# Nanobody designs against a Nitrospira nucleotidyltransferase domain-containing protein

Target, a nucleotidyltransferase domain-containing protein from unclassified Nitrospira: MATPVTTTVDRARLTAIADRLRRDYGAARIILFGSAARDMVTAHSDIDLLVIAETRERFYERAASVLRTVRELSYGLPLAPIVLTAKELQARLDRGDQFMAEVVGTGVDL

Starting nanobody (numbered sequentially, without an antibody scheme): QVQLVESGGGLVQPGRSLRLSCAASGYTISEYFIAWYRQAPGKQRELVASITSSGRTNYADSVKGRFTISRDNGKNTVYLQMNSLKPEDTAVYYCNVGVSPYWGQGTQVTVSS

Modelled complex:
Amino acid sequence: MATPVTTTVDRARLTAIADRLRRDYGAARIILFGSAARDMVTAHSDIDLLVIAETRERFYERAASVLRTVRELSYGLPLAPIVLTAKELQARLDRGDQFMAEVVGTGVDL
Amino acid sequence: QVQLVESGGGLVQPGRSLRLSCAASGYTISEYFIAWYRQAPGKQRELVASITSSGRTNYADSVKGRFTISRDNGKNTVYLQMNSLKPEDTAVYYCNVGVSPYWGQGTQVTVSS
């Protein structure tokens, strides 16, 4: 049984992280989704972010780059970034990716 | 910058129909995924219907069989035909292209006896 405490993630802290990503990673859109967007975070929940940014990095390298960019602000937060370019997001939506359609329309823009 | 303007909402009795319009400027809508979302007071925004650039459609279970999304490329407009409206369909309806963080004012749909 998980610890009974459900905590709300500090939105001021998440906003600061998003501001850093806009400034230093060139993010155009940052979306909080999953349990954190619904204020249902448990001790074992990730903080799920969709980051839309223009990058030449390979897909699997991008999460590490985001985490490095925000390390000082994100200490102790289990951030789980997914990073897509605008073109990649559009292609996923065009293939009928319902998960991405939900994220971009129902997540919290930071 | 993309502009999407929603219209066609109103107050209707249960069982009636409405057709919503999503008029685009700054986009050629045939090139984009476009979706309708709705938000009732105190609730999170939810996905209602989507149409891909190739014309493939998808619907939330709560509206399947009652709502139809379509596109008129000549008018650069996406429509949501809403039949057999129910009180639980009451919400502000928005359209969005997914890549843009900007949302319009939406159009209010109220279904009340």

Every structure and binding outcome here was computed, and nothing was measured.

## CDR2

The S54R variant was predicted to bind about as well as its parent, the starting nanobody. Neither serine nor arginine made a steady target contact from this CDR2 position, although the binder's framework Leu47 picked up packing against target Ala101. The added charge seemingly had no partner, and the mutation was not kept.

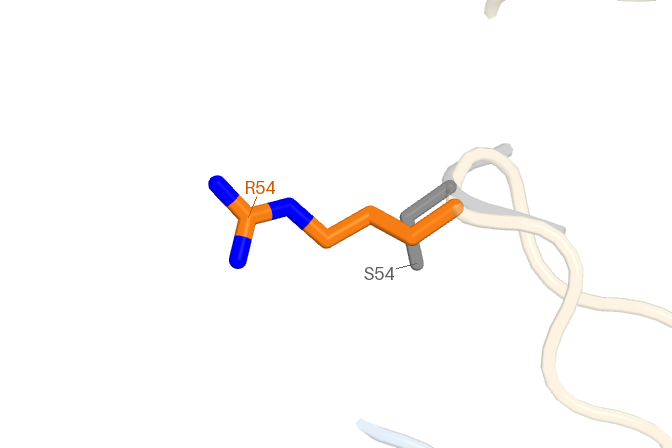
S54R, with no target residue near enough to draw; close-ups show the old side chain in gray, the new one in orange and target residues in blue. Each close-up shows one of several predicted models, with close polar atoms joined by dashes; the discussion ignores those that don't recur across predictions.

Once T52G was made, the modelled interaction was strengthened. The binder's Thr52 had packed against target Asp94, which glycine only grazed, while binder Phe33 in CDR1 gained a backbone hydrogen bond to target Gln90. Removing a branched side chain may have let the loops settle more comfortably against this target helix. This design became the parent.

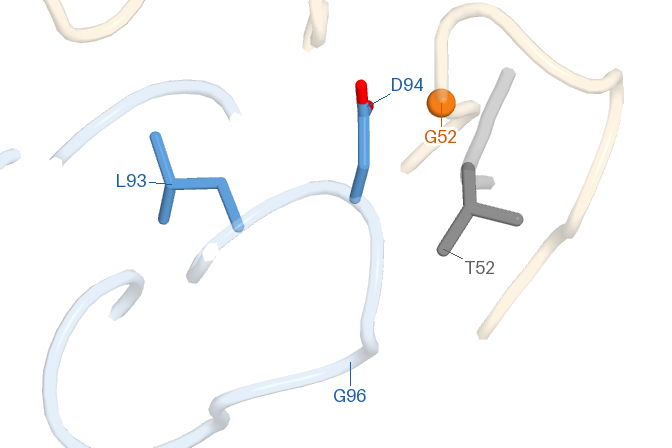
T52G beside target Leu93, Asp94 and Gly96.

The R56I/S100N variant's predicted affinity was far lower than the parent's, and no reliable binding pose emerged. The binder's Arg56 had lightly touched target Asp94, Arg95 and Gly96, and Ser100 in CDR3 had made a backbone hydrogen bond to target Arg29. Isoleucine may have suited that polar patch poorly, or asparagine may have disturbed CDR3, but the two effects could not be separated.

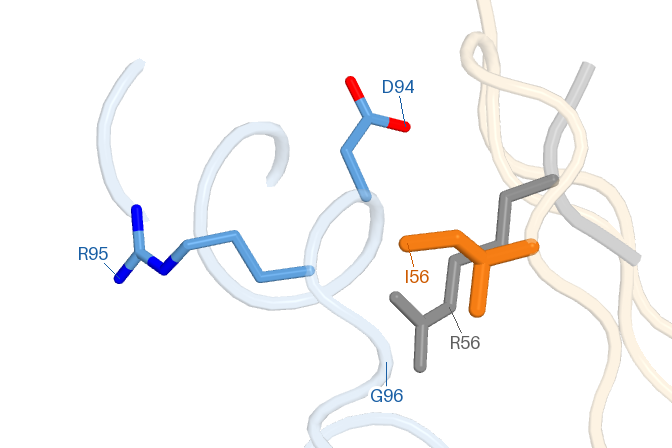
R56I beside target Asp94, Arg95 and Gly96.

## CDR1 and its neighboring loops

The Y32T/N96I variant was expected to bind far less avidly than the parent and could not be placed on the target with confidence. Both original binder residues had made only glancing contacts, Tyr32 in CDR1 with target Gln90, and Asn96 at the base of CDR3 with target Arg29 and Val104. Such light contacts did not explain so large a loss.

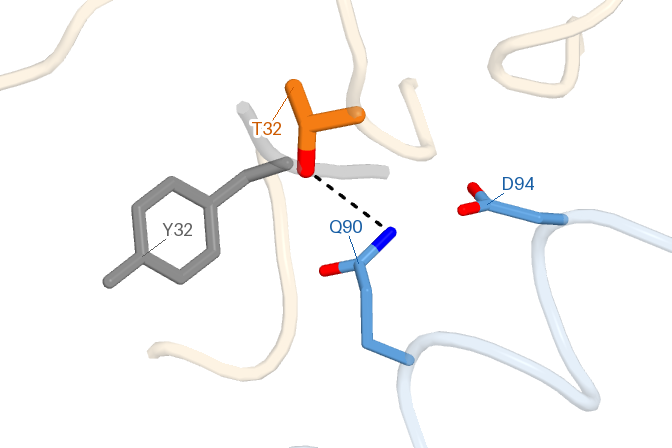
Y32T beside target Gln90 and Asp94.

With G52Y/R56S/S100D, the predicted interaction was severely undermined, leaving no credible pose. The binder had put a large ring where Gly52 skimmed target Asp94, shortened the side chain at 56 beside target Arg95, and added a charge at 100, whose backbone had bonded to target Arg29. Crowding at 52 would fit the earlier benefit of glycine, though any of the three could have contributed.

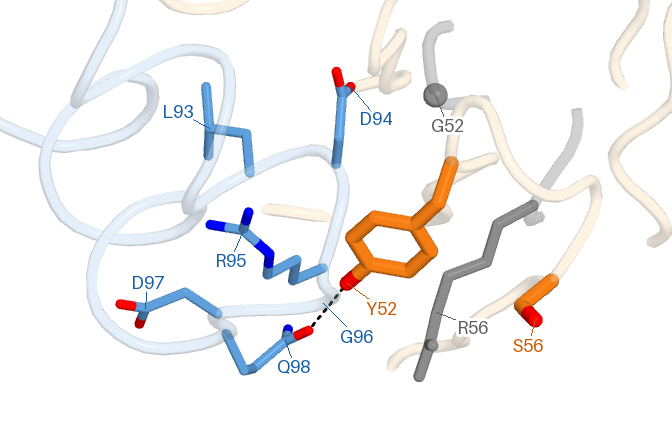
G52Y and R56S beside the target stretch from Leu93 to Gln98.

For Y32V, the computed affinity was about the same as the parent's, which was retained. Valine brushed target Gln90 just as tyrosine had, and binder Asn58 gained packing against target Gln98. The ring at 32 therefore appeared dispensable. Since valine resembles threonine in shape, this cast some suspicion on N96I in the earlier pair.

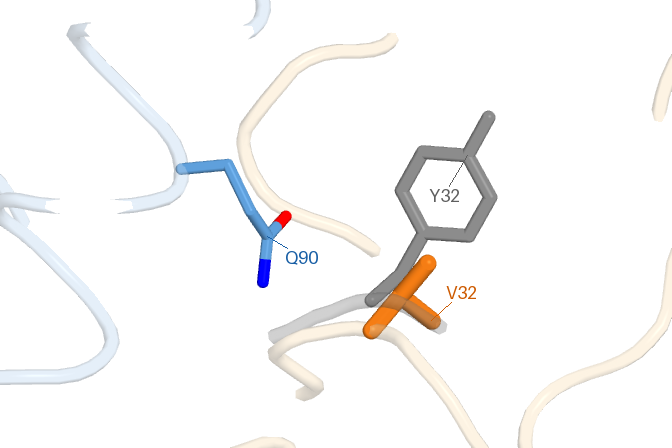
Y32V beside target Gln90.

The Y32I/G98A/S100R variant was predicted to bind about as well as the parent and was not carried forward. The binder's Ile32 still only grazed target Gln90. In CDR3, Ala98 kept glycine's backbone hydrogen bond to target Arg29 and added packing on target Val104, while Arg100 lost serine's backbone bond and scarcely touched Arg29. A methyl group evidently fitted at 98, and small gains and losses may have cancelled.

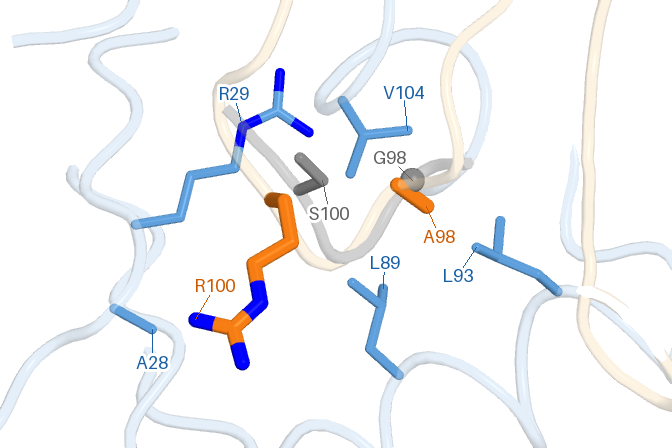
G98A and S100R near target Arg29, Leu89, Leu93 and Val104.

After Y32F/F33L/S100H, the modelled interaction was greatly weakened and no dependable pose remained. The binder's Phe33 had packed on target Leu93 and bonded through its backbone to target Gln90. Positions 32 and 100, beside target Gln90 and Arg29, had already tolerated other residues, so loss of the ring at 33 was the likeliest cause, though this design did not isolate it.

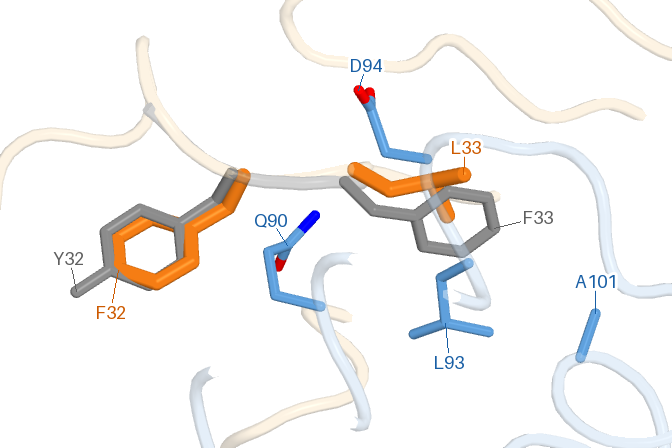
F33L and Y32F near target Gln90, Leu93, Asp94 and Ala101.

## Contacts along target Leu89 to Gly96

The S54D/R56K variant's predicted affinity was about equal to the parent's, so the parent stayed. The binder's Asp54 just reached target Asp94, where serine had made no steady contact. Lys56 brushed target Asp94 and Arg95 much as arginine had, keeping a long, positive side chain in place. Both positions seemed to lie at the rim of the interface.

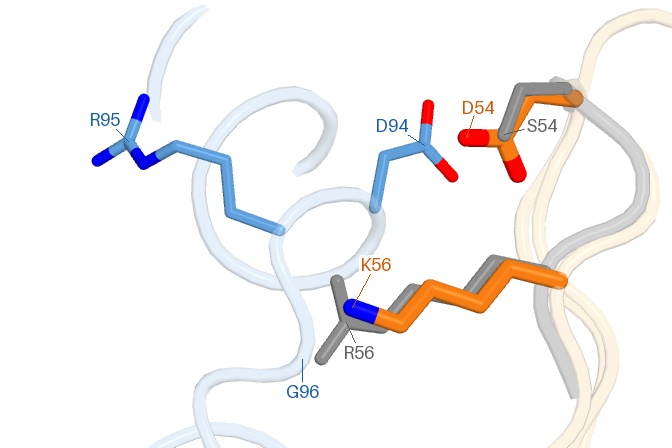
R56K and S54D near target Asp94, Arg95 and Gly96.

The F33M variant was expected to bind far less avidly than the parent, with no trustworthy pose. This single mutation removed the binder ring that had rested on target Leu93. Methionine is also hydrophobic, but it is flexible and lacks a flat face. Together with the leucine-containing design, this suggested that the site needed aromatic shape as well as a nonpolar surface.

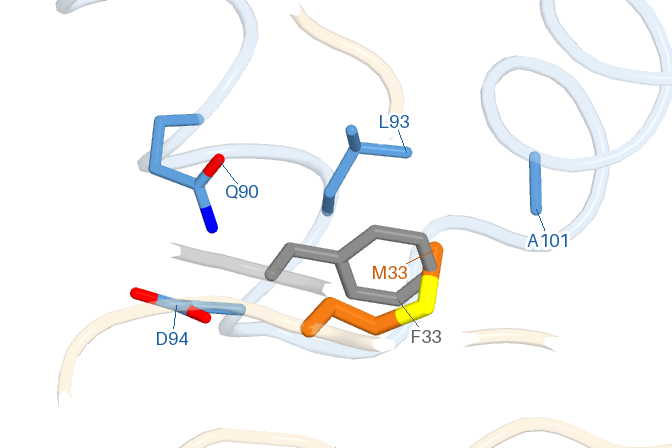
F33M near target Gln90, Leu93, Asp94 and Ala101.

Once G98Q was made, the predicted interaction was badly undermined, and the binder could not be positioned reliably. Its Gly98 had hydrogen-bonded to target Arg29 through the backbone, an arrangement that alanine had preserved. Glutamine was probably too long and polar for the space beside the target's hydrophobic Leu89, Leu93 and Val104.

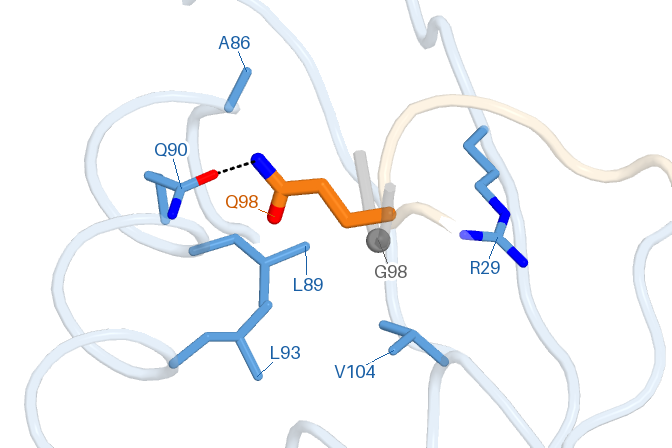
G98Q among target Arg29, Leu89, Gln90, Leu93 and Val104.

For R56Y, the computed affinity was lower than the parent's, and the pose was uncertain. The binder's Arg56 had only skimmed target Asp94, Arg95 and Gly96, so lost contacts explained little. A rigid ring may have been harder to accommodate along this polar edge than flexible arginine or lysine.

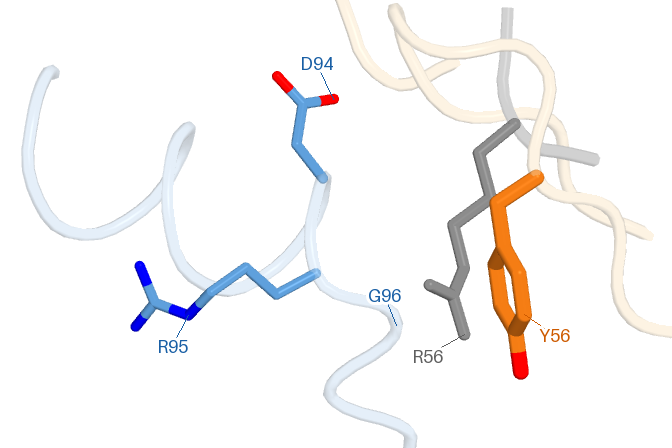
R56Y beside target Asp94, Arg95 and Gly96.

The F33Y/S53D variant was predicted to bind more avidly than the parent. The binder's Tyr33 preserved both the packing on target Leu93 and the backbone bond to target Gln90. In CDR2, Asp53 kept its backbone bond to target Asp94 but traded serine's other hydrogen bond for a close approach of like charges. Meanwhile, binder Ser54 gained two hydrogen bonds to Asp94, one through its backbone, which may have outweighed the repulsion. Both mutations entered the new parent.

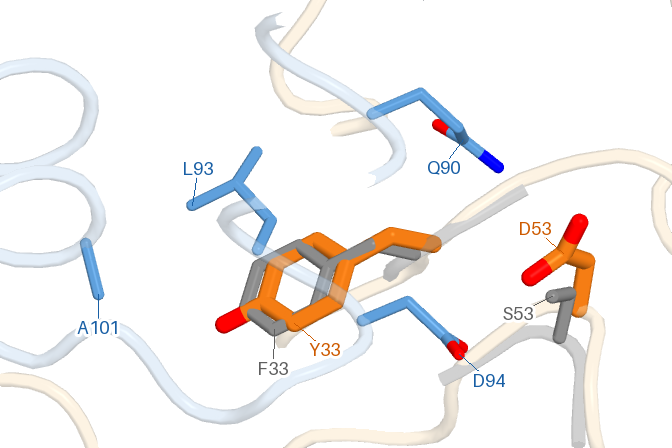
F33Y and S53D near target Gln90, Leu93, Asp94 and Ala101.

With G98N, the modelled interaction was weakened. The binder's Asn98 retained the backbone bond to target Arg29 and added packing on target Leu89, Gln90 and Leu93. However, binder Val99 lost its packing on Leu89, and binder Asp53 and Ser54 lost their backbone bonds to target Asp94. The larger side chain seemingly made its own contacts by displacing others, and glycine was retained.

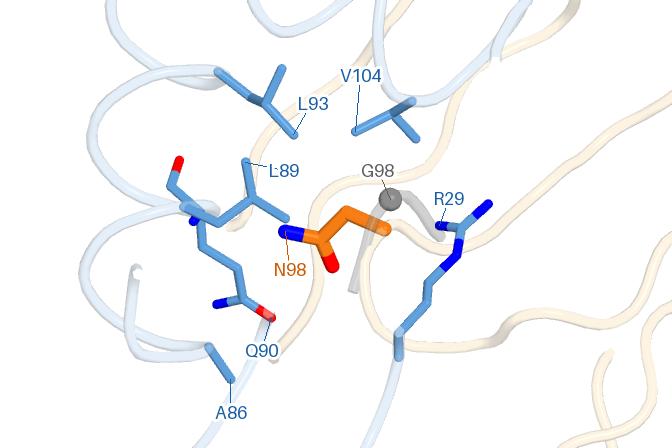
G98N among target Arg29, Leu89, Gln90, Leu93 and Val104.

## The loops facing target Asp94 and Arg29

The Y32H/S54R/R56D variant's predicted affinity was higher than the parent's. Where binder Tyr32 had grazed target Gln90, His32 packed on Gln90 and Asp94 and hydrogen-bonded to Asp94, as suits a compact ring able to donate a hydrogen bond. The binder's Arg54 gave up serine's bonds to Asp94 and sat near the like charge of target Arg95. Its Asp56 made no steady contact, whereas arginine had bonded to the Arg95 backbone.

The pose also shifted. The binder's Tyr27 gained a hydrogen bond to target Gln90, and Tyr33 gained a backbone bond to Asp94 and packing on target Ala101. Binder Glu31 and Asp53 lost backbone bonds to Gln90 and Asp94 respectively, and Val99 left target Ala86. A firmer CDR1 grip plausibly outweighed these losses, although no one mutation could be credited. All three were carried forward.

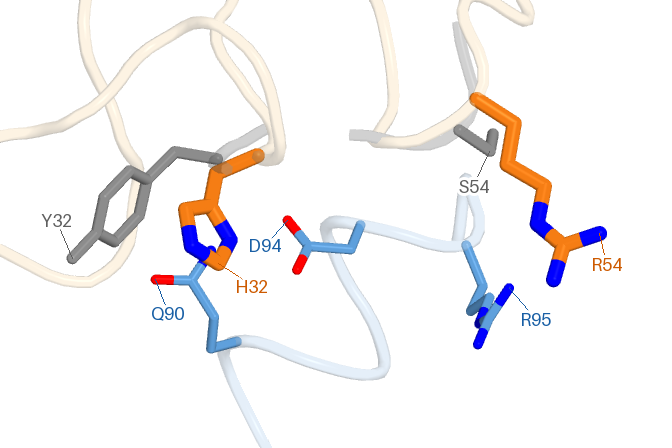
Y32H and S54R near target Gln90, Asp94 and Arg95, with the old binder laid onto the new pose.

The S50L/G98P variant was expected to bind far less avidly than the parent and gave no convincing pose. The binder's Ser50 in CDR2 had hydrogen-bonded to target Gln98, which a leucine side chain cannot do. The binder's own Gly98 had bonded to target Arg29 through its backbone, and proline both stiffens the backbone and removes its amide hydrogen. Either change could have been responsible.

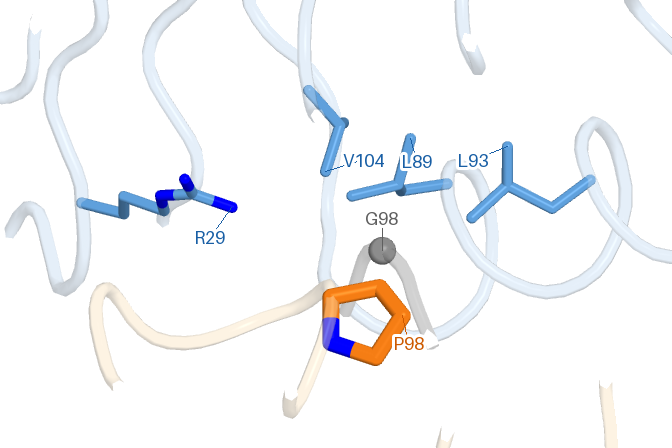
G98P near target Arg29, Leu89, Leu93 and Val104.

Once D56R was made, the predicted interaction was severely undermined. The restored binder arginine packed on target Arg95, where aspartate had made no steady contact. Backbone bonds returned from binder Asp53 to target Asp94 and from binder Ser100 to target Arg29, and Val99 again packed on target Ala86. But binder His32 lost its packing on Gln90 and Asp94 and its hydrogen bond to Asp94.

Arginine at 56 had been acceptable in earlier parents, and even beside Arg54 in the first design, so the penalty depended on context. In this pose, Asp56 may have offset the positive charges of binder Arg54 and target Arg95, helping His32 stay seated. It was retained.

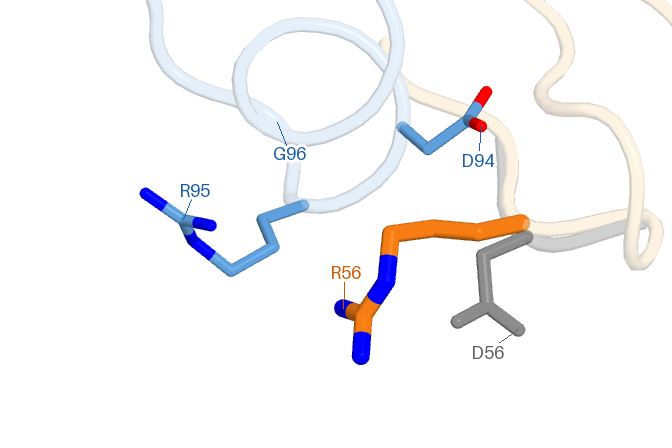
D56R near target Asp94, Arg95 and Gly96, with the old binder laid onto the new pose.

For Y33F, the computed affinity was higher than the parent's. The binder's Phe33 kept tyrosine's packing on target Leu93 and Ala101 and its backbone bond to target Asp94, while binder Leu47 gained packing on Ala101. The hydroxyl had shown no hydrogen bond of its own, and removing it probably suited this nonpolar patch. The mutation was kept.

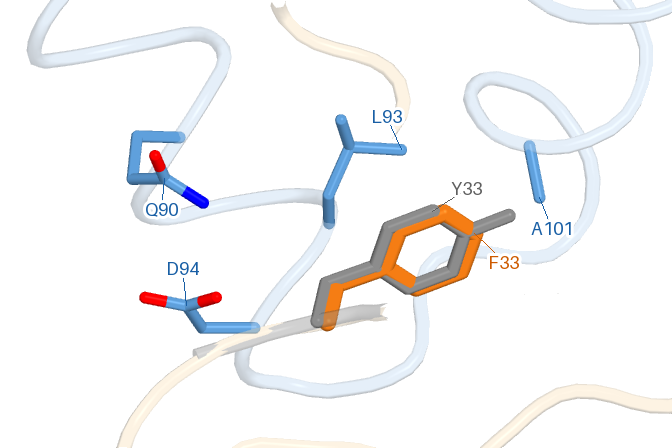
Y33F near target Gln90, Leu93, Asp94 and Ala101.

## The complete interface

That last design was the best overall. It carried Y32H/T52G/S53D/S54R/R56D relative to the starting nanobody and was predicted to bind far better, with a confidently modelled interface.

Final sequence: QVQLVESGGGLVQPGRSLRLSCAASGYTISEHFIAWYRQAPGKQRELVASIGDRGDTNYADSVKGRFTISRDNGKNTVYLQMNSLKPEDTAVYYCNVGVSPYWGQGTQVTVSS

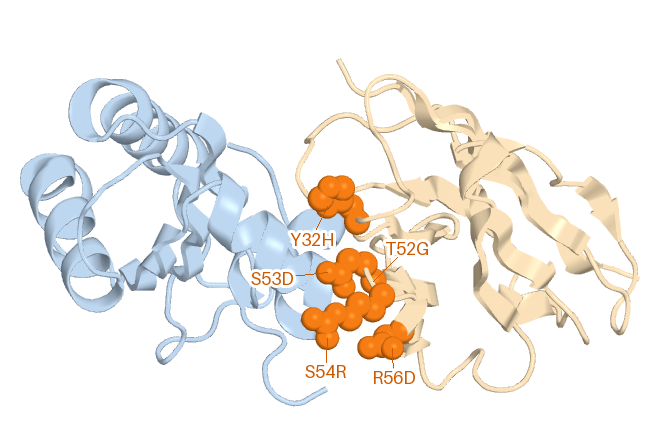
The final complex, with the target in pale blue, the binder in pale orange and side chains that differ from the start as orange spheres.

## What the target wants from a binder

The predictions favored an aromatic ring at binder position 33, preferably phenylalanine, over target Leu93 and Ala101. Around it they favored polar partners for the target helix, with binder His32 bonding to Asp94 and Tyr27 to Gln90. Glycine was preferred to threonine at binder 52. At binder 98, glycine bonded to target Arg29 through its backbone and left room for Val99 on target Leu89, and alanine was tolerated in combination.

Largely untested binder residues carried the rest. Tyr37 and Arg45 bonded to the backbones of target Ala101 and Gly105, Leu47 packed on Ala101 and Glu102, Trp103 packed on Gly105, and Ser50 and Asn58 engaged Gln98.

The predictions argued against nonaromatic residues at binder 33, anything larger than alanine at 98, and tyrosine at 56. Once His32 and Arg54 were present, they strongly favored aspartate over arginine at 56, even though the aspartate made no steady target contact.